# Fitting an antibody to a basic patch on a GIY-YIG nuclease

A surface crowded with lysines and arginines poses an awkward chemical problem. Its charges are well hydrated and sit on long, flexible stalks, and a binder has to compensate for any water it strips away. This site, on a GIY-YIG nuclease family protein from Nevskiaceae, mixed such residues with a proline, leucines and aromatic rings.

The target sequence: MPDSPAPAPWYVYMLECTGDLLYTGVTPDVAQRFEKHRSGRGAAFTRINPPLRVLAALACENRSAALKAEAALKKRRRPAKLAWVRENPWPT

The starting antibody Fv: VH: EVKLVESGGGLVKPGGSLKLSCAASGFTFSKYAMSWVRQTPEKRLEWVATIIDPYDLSYSLDSVKGRFTFFRDNARNTLYLQMSSLRSEDTAMYFCSRYDDITDKAYWGQGTLVTVSS VL: DVLMTQTPLSLPVGLGDQASISCRSSQSLVDDNGNNQLEWYLQKPGQSPKLLIYKNSNRASGVPDRFSGSGSGTDFTLKISRVEAEDLGVYYCFQDVRTRSTFGGGTKLEIK

The predicted pose of the binder on its target:
Amino acid sequence: MPDSPAPAPWYVYMLECTGDLLYTGVTPDVAQRFEKHRSGRGAAFTRINPPLRVLAALACENRSAALKAEAALKKRRRPAKLAWVRENPWPT
Amino acid sequence: EVKLVESGGGLVKPGGSLKLSCAASGFTFSKYAMSWVRQTPEKRLEWVATIIDPYDLSYSLDSVKGRFTFFRDNARNTLYLQMSSLRSEDTAMYFCSRYDDITDKAYWGQGTLVTVSS
Amino acid sequence: DVLMTQTPLSLPVGLGDQASISCRSSQSLVDDNGNNQLEWYLQKPGQSPKLLIYKNSNRASGVPDRFSGSGSGTDFTLKISRVEAEDLGVYYCFQDVRTRSTFGGGTKLEIK
Repeated sequence: MPDSPAPAPWYVYMLECTGDLLYTGVTPDVAQRFEKHRSGRGAAFTRINPPLRVLAALACENRSAALKAEAALKKRRRPAKLAWVRENPWPT
Repeated sequence: EVKLVESGGGLVKPGGSLKLSCAASGFTFSKYAMSWVRQTPEKRLEWVATIIDPYDLSYSLDSVKGRFTFFRDNARNTLYLQMSSLRSEDTAMYFCSRYDDITDKAYWGQGTLVTVSS
Repeated sequence: DVLMTQTPLSLPVGLGDQASISCRSSQSLVDDNGNNQLEWYLQKPGQSPKLLIYKNSNRASGVPDRFSGSGSGTDFTLKISRVEAEDLGVYYCFQDVRTRSTFGGGTKLEIK
């Protein structure tokens, strides 16, 4: 049987930003996306509140699953976001 | 029905110790971050700590670090606060609380009173 | 820590009057989803605090529509359109968007 590479996973991830703020996003490449945020090319939120480090990431089956996870995380209060960070450390 | 019941408060001298408990029921205790909040005699509310895992803490009030130990026993559905080296400024009603991010409901117990006085 | 400043400290009103309570934060309370992550709690005499408003403008379950929250960023207002006797107590604003959760100092609503 051929060993086909699995489709590249999409990640839902969380950043620590300046001002003790958290940022949630999705990407196929966490390291590359973090560098975009650091350079000011990632998002308006992280341009205003520069990122400090990646706190967590979770591999999802596909982009749609990652987007669902992102939406759910963005609705949570900070304690529930941090509970998710503890469950999903990065790098693993 | 979600229910949180604090206990273990009382009168204690400065430098003394107390252990508070928060008995939880009506929800899957292990799935939720739990918090301690205290209310001073002046009616000021202070968020004391948030406890996520049995052994891990999200944050705690700086003035209690090194004096208060926070832990949870998921098997007994109970949140604990071990207080030591108590000071008069620790006098407060101590509440445990939980927030449900799906329903946007906040749950608080009735509180247990800690009085630190000579 | 985010400083949460409430004014006034005490607010006497007549029954049926409008009441407004201000909360100002030392830092923005806008989260990564664009929400103003600001809550309002009411503590009635002898009771635990109860959630009134979450994410600045959403009423918690069972909260009458005479309560409304508004504002953005660092400046927030709780309004009670027609004060009733059951609205007496201490109102607190609260943030949980930054590292240490903080409450405002409280505003005591009382009938004059």

Nothing was measured in a lab: all structures and outcomes came from computational prediction. H: and L: mark the binder's heavy and light chains, each numbered sequentially, and residues without a prefix belong to the target. Each mutant was built on the running best.

## H:D101→N

The way I see it, H:D101→N was a large predicted loss for binding. In CDR-H3, the asparagine still lay against R76 and hydrogen-bonded to the R77 backbone, although L:K55 lost its bond to the K75 backbone. Removing a negative charge beside two arginines was the likely cost.

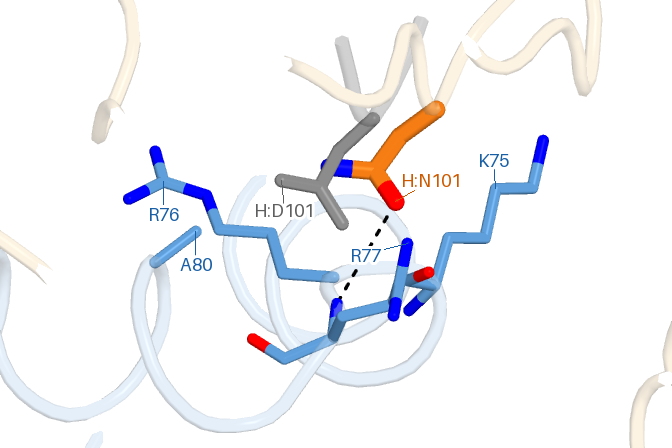
H:D101→N near K75, R76, R77 and A80, with the old side chain gray, the new one orange and target residues blue. The close-ups each come from a single predicted structure, whose polar contacts are dashed; the text counts only contacts that most of the models share.

## L:D32→S

For the binder carrying L:D32→S, predicted association was disfavored relative to the running best. This CDR-L1 aspartate had touched Y23, F45 and K74, hydrogen-bonded to both the side chain and backbone of T24, and formed a salt bridge with K81. Serine kept the aromatic contacts and found the L22 backbone, apparently a poor trade for that polar network.

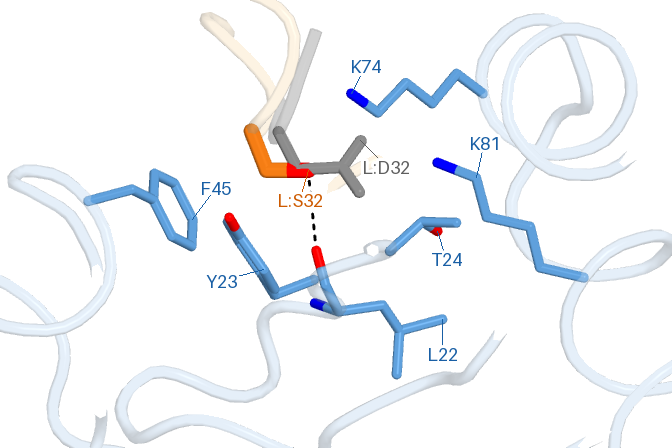
L:D32→S with L22, Y23, T24, F45, K74 and K81.

## L:K55→E

For L:K55→E, the computed result was a large loss of binding relative to the running best. The CDR-L2 lysine had donated a hydrogen bond to the K75 backbone, and the mutant could not be placed reliably. Glutamate cannot donate that bond, which may have outweighed its attraction to a basic surface.

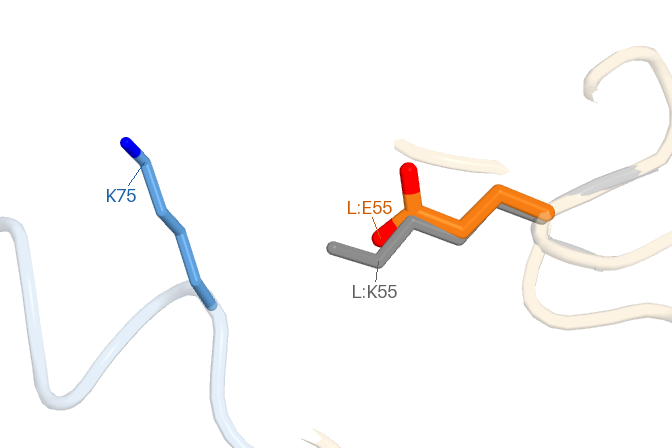
L:K55→E beside K75.

## H:L57→Y

H:L57→Y made predicted binding stronger. The CDR-H2 leucine had no consistent partner, whereas tyrosine rested against R86. An aromatic ring suits arginine's flat guanidinium group, which plausibly explained the gain. This mutant became the running best.

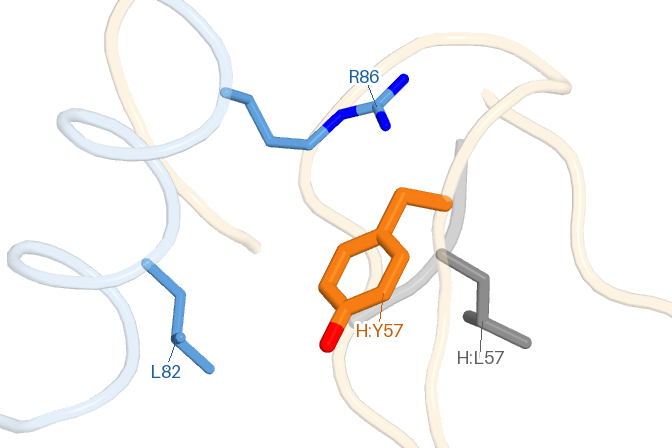
H:L57→Y with L82 and R86.

## L:D32→Y

For L:D32→Y, the predicted outcome was a steep loss of affinity. The ring touched L22, Y23, T24, F45, K74 and K81 and kept one hydrogen bond to T24, but the T24 backbone bond and K81 salt bridge disappeared. Broader packing, even with a new bridge from H:D101 to R76, seemed no substitute.

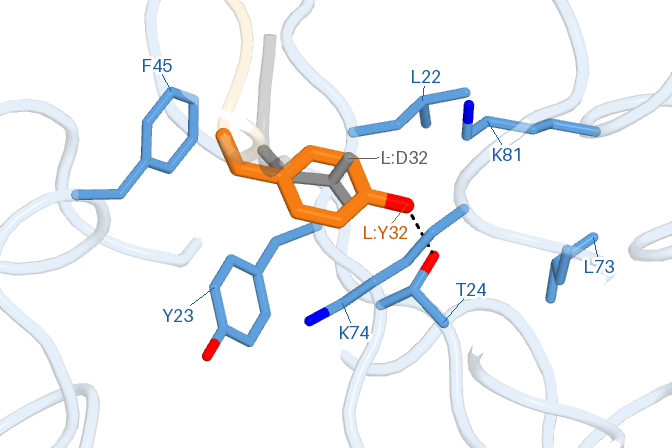
L:D32→Y among L22, Y23, T24, F45, L73, K74 and K81.

## H:A33→E/L:D32→R/L:D96→P

Against the running best, H:A33→E/L:D32→R/L:D96→P was predicted to be far weaker. No dependable pose emerged. The mutations put a charge where CDR-H1 had met P79, reversed the charge facing K81, and removed a CDR-L3 salt bridge to R77. Any of them could have contributed.

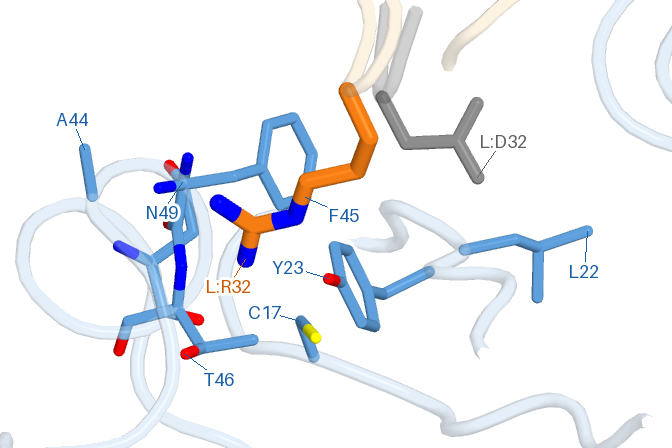
L:D32→R, laid onto the earlier design's pose, with C17, L22, Y23, A44, F45, T46 and N49.

## H:Y99→Q

I read H:Y99→Q as a predicted loss for binding. The CDR-H3 tyrosine had lain against R77, while glutamine touched P79 instead, and neighboring H:D101 lost its bond to the R77 backbone. The ring probably helped hold that arginine in place.

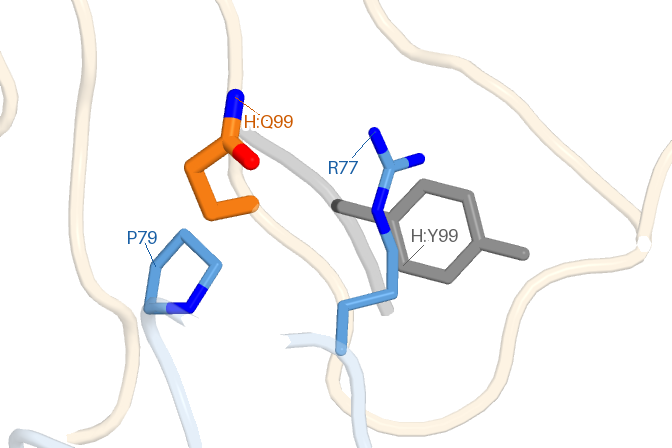
H:Y99→Q with R77 and P79.

## L:T99→S

With L:T99→S, modelled association was favored over the running best. This CDR-L3 position kept touching D20 but gave up a hydrogen bond to R78. Meanwhile, H:D101 gained a salt bridge to R76 and contact with R77, and H:I102 reached R76. Dropping a methyl group may have let the antibody settle differently. The serine was carried forward.

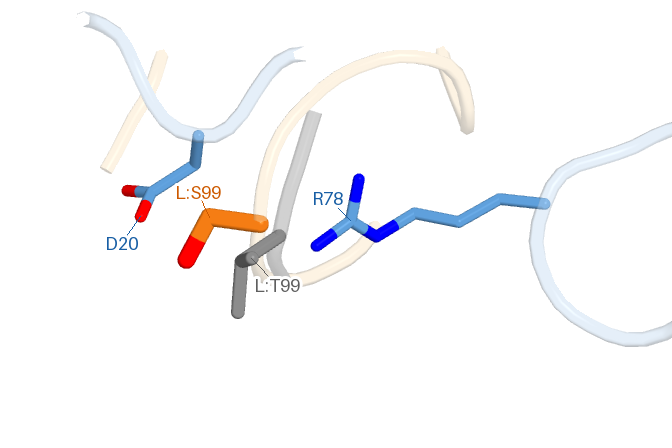
L:T99→S with D20 and R78.

## L:D32→Y/L:N33→D/L:S99→R

Computed binding for L:D32→Y/L:N33→D/L:S99→R fell far below the running best. The complex had no reliable arrangement. L:D32→Y had already been costly alone, but the acid beside K74 and the bulky arginine beside D20 may have added to the loss.

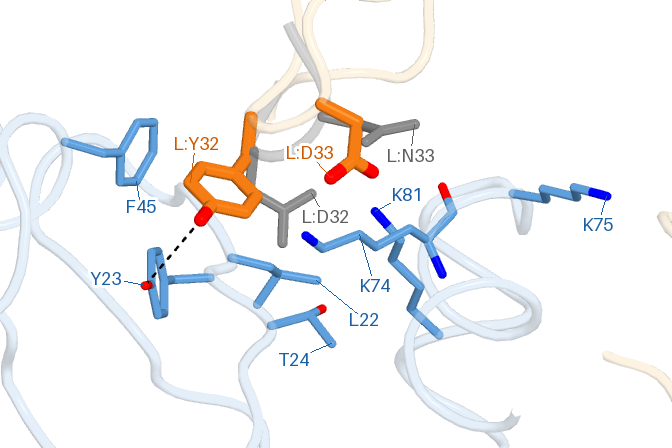
L:D32→Y/L:N33→D with L22, Y23, T24, F45, K74, K75 and K81.

## H:D53→N/H:Y57→L/L:R98→E

H:D53→N/H:Y57→L/L:R98→E made predicted binding much weaker. The pose became uncertain. The mutations neutralized an acid at the fringe of R86, removed the tyrosine resting on that arginine, and replaced a CDR-L3 arginine that had bonded to the G19 backbone and touched L21. Their shares could not be separated.

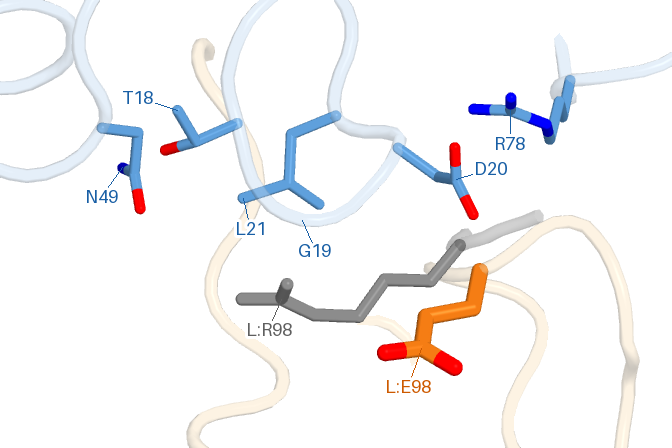
L:R98→E with T18, G19, D20, L21, N49 and R78.

## L:D32→N

The prediction for L:D32→N was a large loss of affinity. Asparagine retained Y23, F45 and the T24 backbone bond, but lost the other T24 bond, the K74 contact and the K81 salt bridge. Its shape is close to aspartate's, so charge was probably central, though the contacts did not explain why serine had cost less.

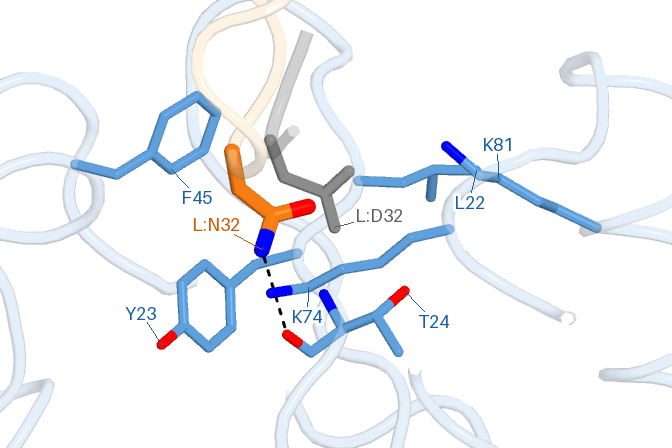
L:D32→N with L22, Y23, T24, F45, K74 and K81.

## L:N33→D

Compared with the running best, L:N33→D was modelled as weaker. Both CDR-L1 side chains touched K74, but it was L:D32 that gained a salt bridge to that lysine. H:Y55 picked up R86 and E87, while the recently gained CDR-H3 contacts vanished. The extra acid may have shifted the fit without finding an ionic partner of its own.

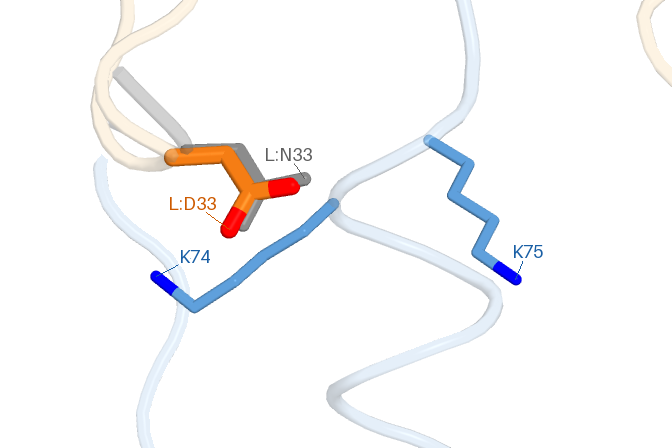
L:N33→D with K74 and K75.

## H:Y99→Q/L:D32→L/L:V97→Y

As I see it, H:Y99→Q/L:D32→L/L:V97→Y was a heavy predicted loss. No trustworthy pose was found. The mutant lacked both the ring against R77 and the acid facing K81, and it enlarged a residue that had only grazed D20, L21 and R78. No single mutation could be assigned the whole loss.

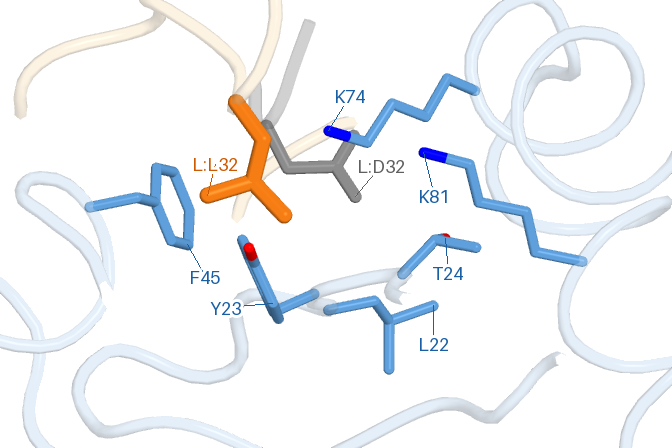
L:D32→L, laid onto the earlier design's pose, with L22, Y23, T24, F45, K74 and K81.

## L:D96→V

For the binder carrying L:D96→V, predicted association was on par with the running best. Valine traded the salt bridge to R77 for packing against R77 and P79, while CDR-H3 lost some contacts with R76 and R77. Nonpolar contact apparently made up the difference. The running best kept its aspartate.

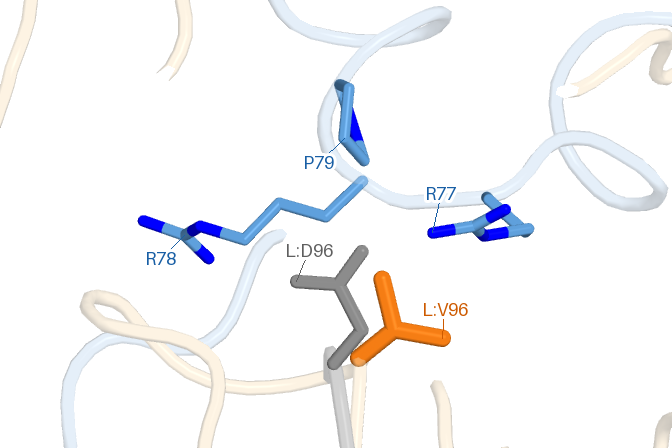
L:D96→V with R77, R78 and P79.

## H:Y99→E/L:R98→A/L:S99→E

For H:Y99→E/L:R98→A/L:S99→E, computed binding showed a large loss relative to the running best. The mutant had no convincing placement. It removed the ring on R77 and the arginine reaching G19, and put an acid beside acidic D20, all plausible costs that were not isolated here.

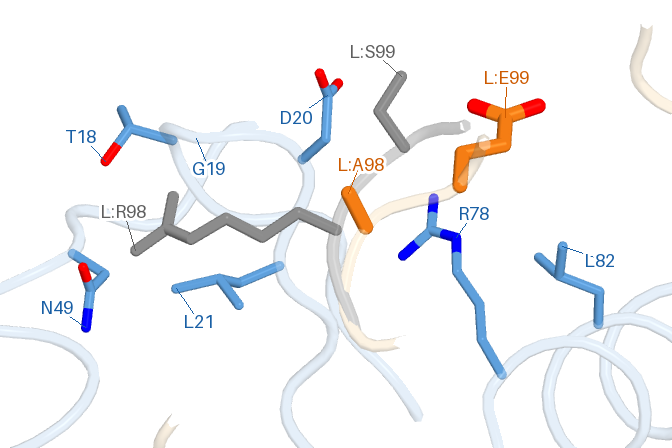
L:R98→A/L:S99→E, laid onto the earlier design's pose, with T18, G19, D20, L21, N49, R78 and L82.

## L:N33→S/L:S99→T/L:R100→P

L:N33→S/L:S99→T/L:R100→P made predicted binding far weaker. L:S33 still touched K74, and L:T99 recovered its bond to R78 as the extra CDR-H3 contacts disappeared. Neither residue at L:100 consistently touched the target. Proline might have strained CDR-L3, but the contacts left the size of the loss unexplained.

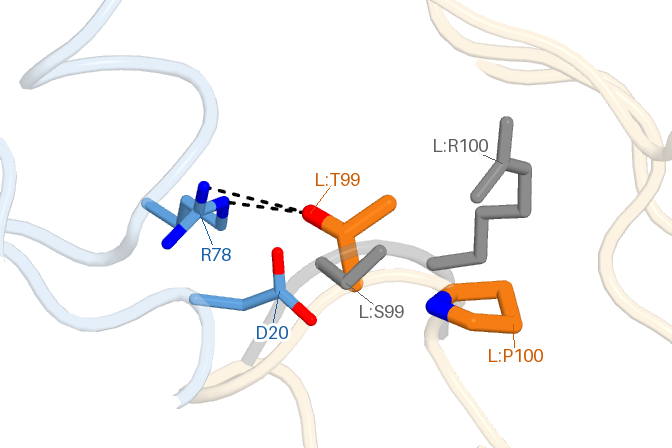
L:S99→T/L:R100→P with D20 and R78.

## H:A33→P/L:D96→V/L:S101→E

For H:A33→P/L:D96→V/L:S101→E, the predicted outcome was a gain of affinity. H:P33 packed against P79, which alanine had only brushed in the running best. L:V96 swapped the R77 salt bridge for packing on R77 and P79, and L:E101 just reached P79. H:D101 lost its bridge to R76, so that bond was apparently dispensable.

Valine alone had been neutral, so the gain presumably needed at least one of the other mutations, perhaps through a snugger fit around P79. All three were carried forward.

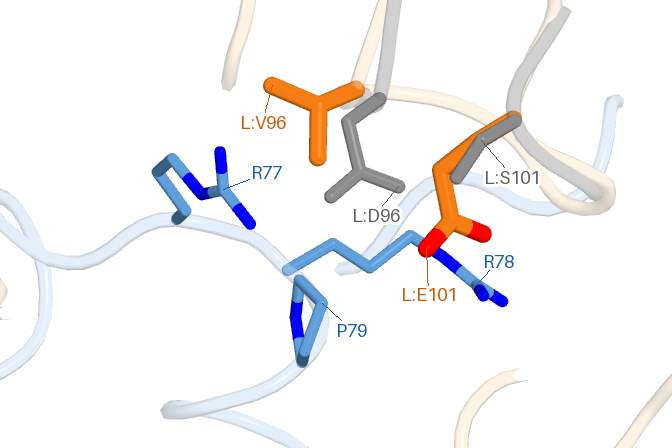
L:D96→V/L:S101→E with R77, R78 and P79.

## L:V30→L

Against the running best, L:V30→L was predicted to be about equivalent. Both CDR-L1 side chains merely skimmed L21 and F45, so the added carbon seemed to find little to do. H:I52 lost contact with L82, and the valine stayed.

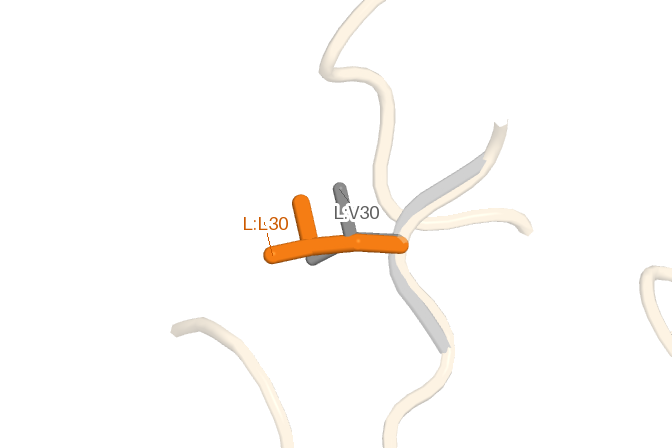
L:V30→L, with no target residue close enough to be drawn.

## The overall best design

The best design carried H:A33→P/H:L57→Y/L:D96→V/L:T99→S/L:S101→E. It was predicted to bind far better than the start, with a confidently modelled interface.

Its sequence: VH: EVKLVESGGGLVKPGGSLKLSCAASGFTFSKYPMSWVRQTPEKRLEWVATIIDPYDYSYSLDSVKGRFTFFRDNARNTLYLQMSSLRSEDTAMYFCSRYDDITDKAYWGQGTLVTVSS VL: DVLMTQTPLSLPVGLGDQASISCRSSQSLVDDNGNNQLEWYLQKPGQSPKLLIYKNSNRASGVPDRFSGSGSGTDFTLKISRVEAEDLGVYYCFQVVRSRETFGGGTKLEIK

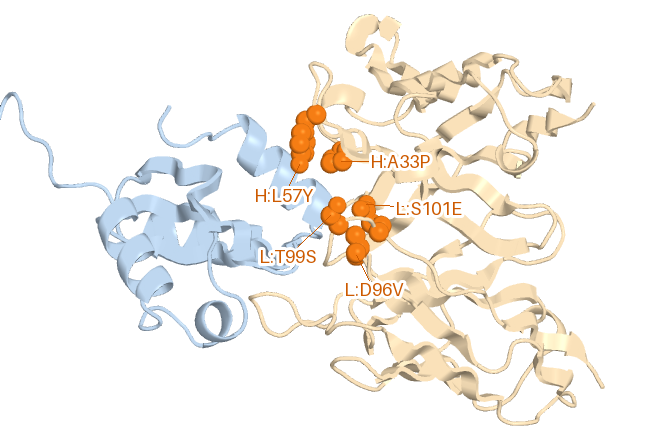
The final complex, with the target pale blue, the binder pale orange and side chains that differ from the start as orange spheres.

## What this target wants

The predictions favored precisely placed acids. L:D32 paired with K81 and bonded twice to T24, and serine, tyrosine and asparagine all fared worse there. H:D101 also seemed to need its charge beside R76 and R77. L:E39 bridged to R77, though it was never varied.

They also favored tyrosines against arginines, with H:Y99 on R77 and H:Y57 on R86. Around P79, the best design used compact nonpolar residues, H:P33 and L:V96, introduced together with L:E101 and supported by the unchanged H:T50 and H:I52. Beside D20, serine was preferred to threonine at L:99.

The models favored keeping L:K55 as a hydrogen-bond donor to the K75 backbone. L:R98 played a similar part at G19, although it was only changed in combinations. The moves to avoid were neutralizing L:D32 or H:D101, removing the tyrosine rings, and adding acids simply because the site is basic: both L:K55→E and L:N33→D weakened predicted binding.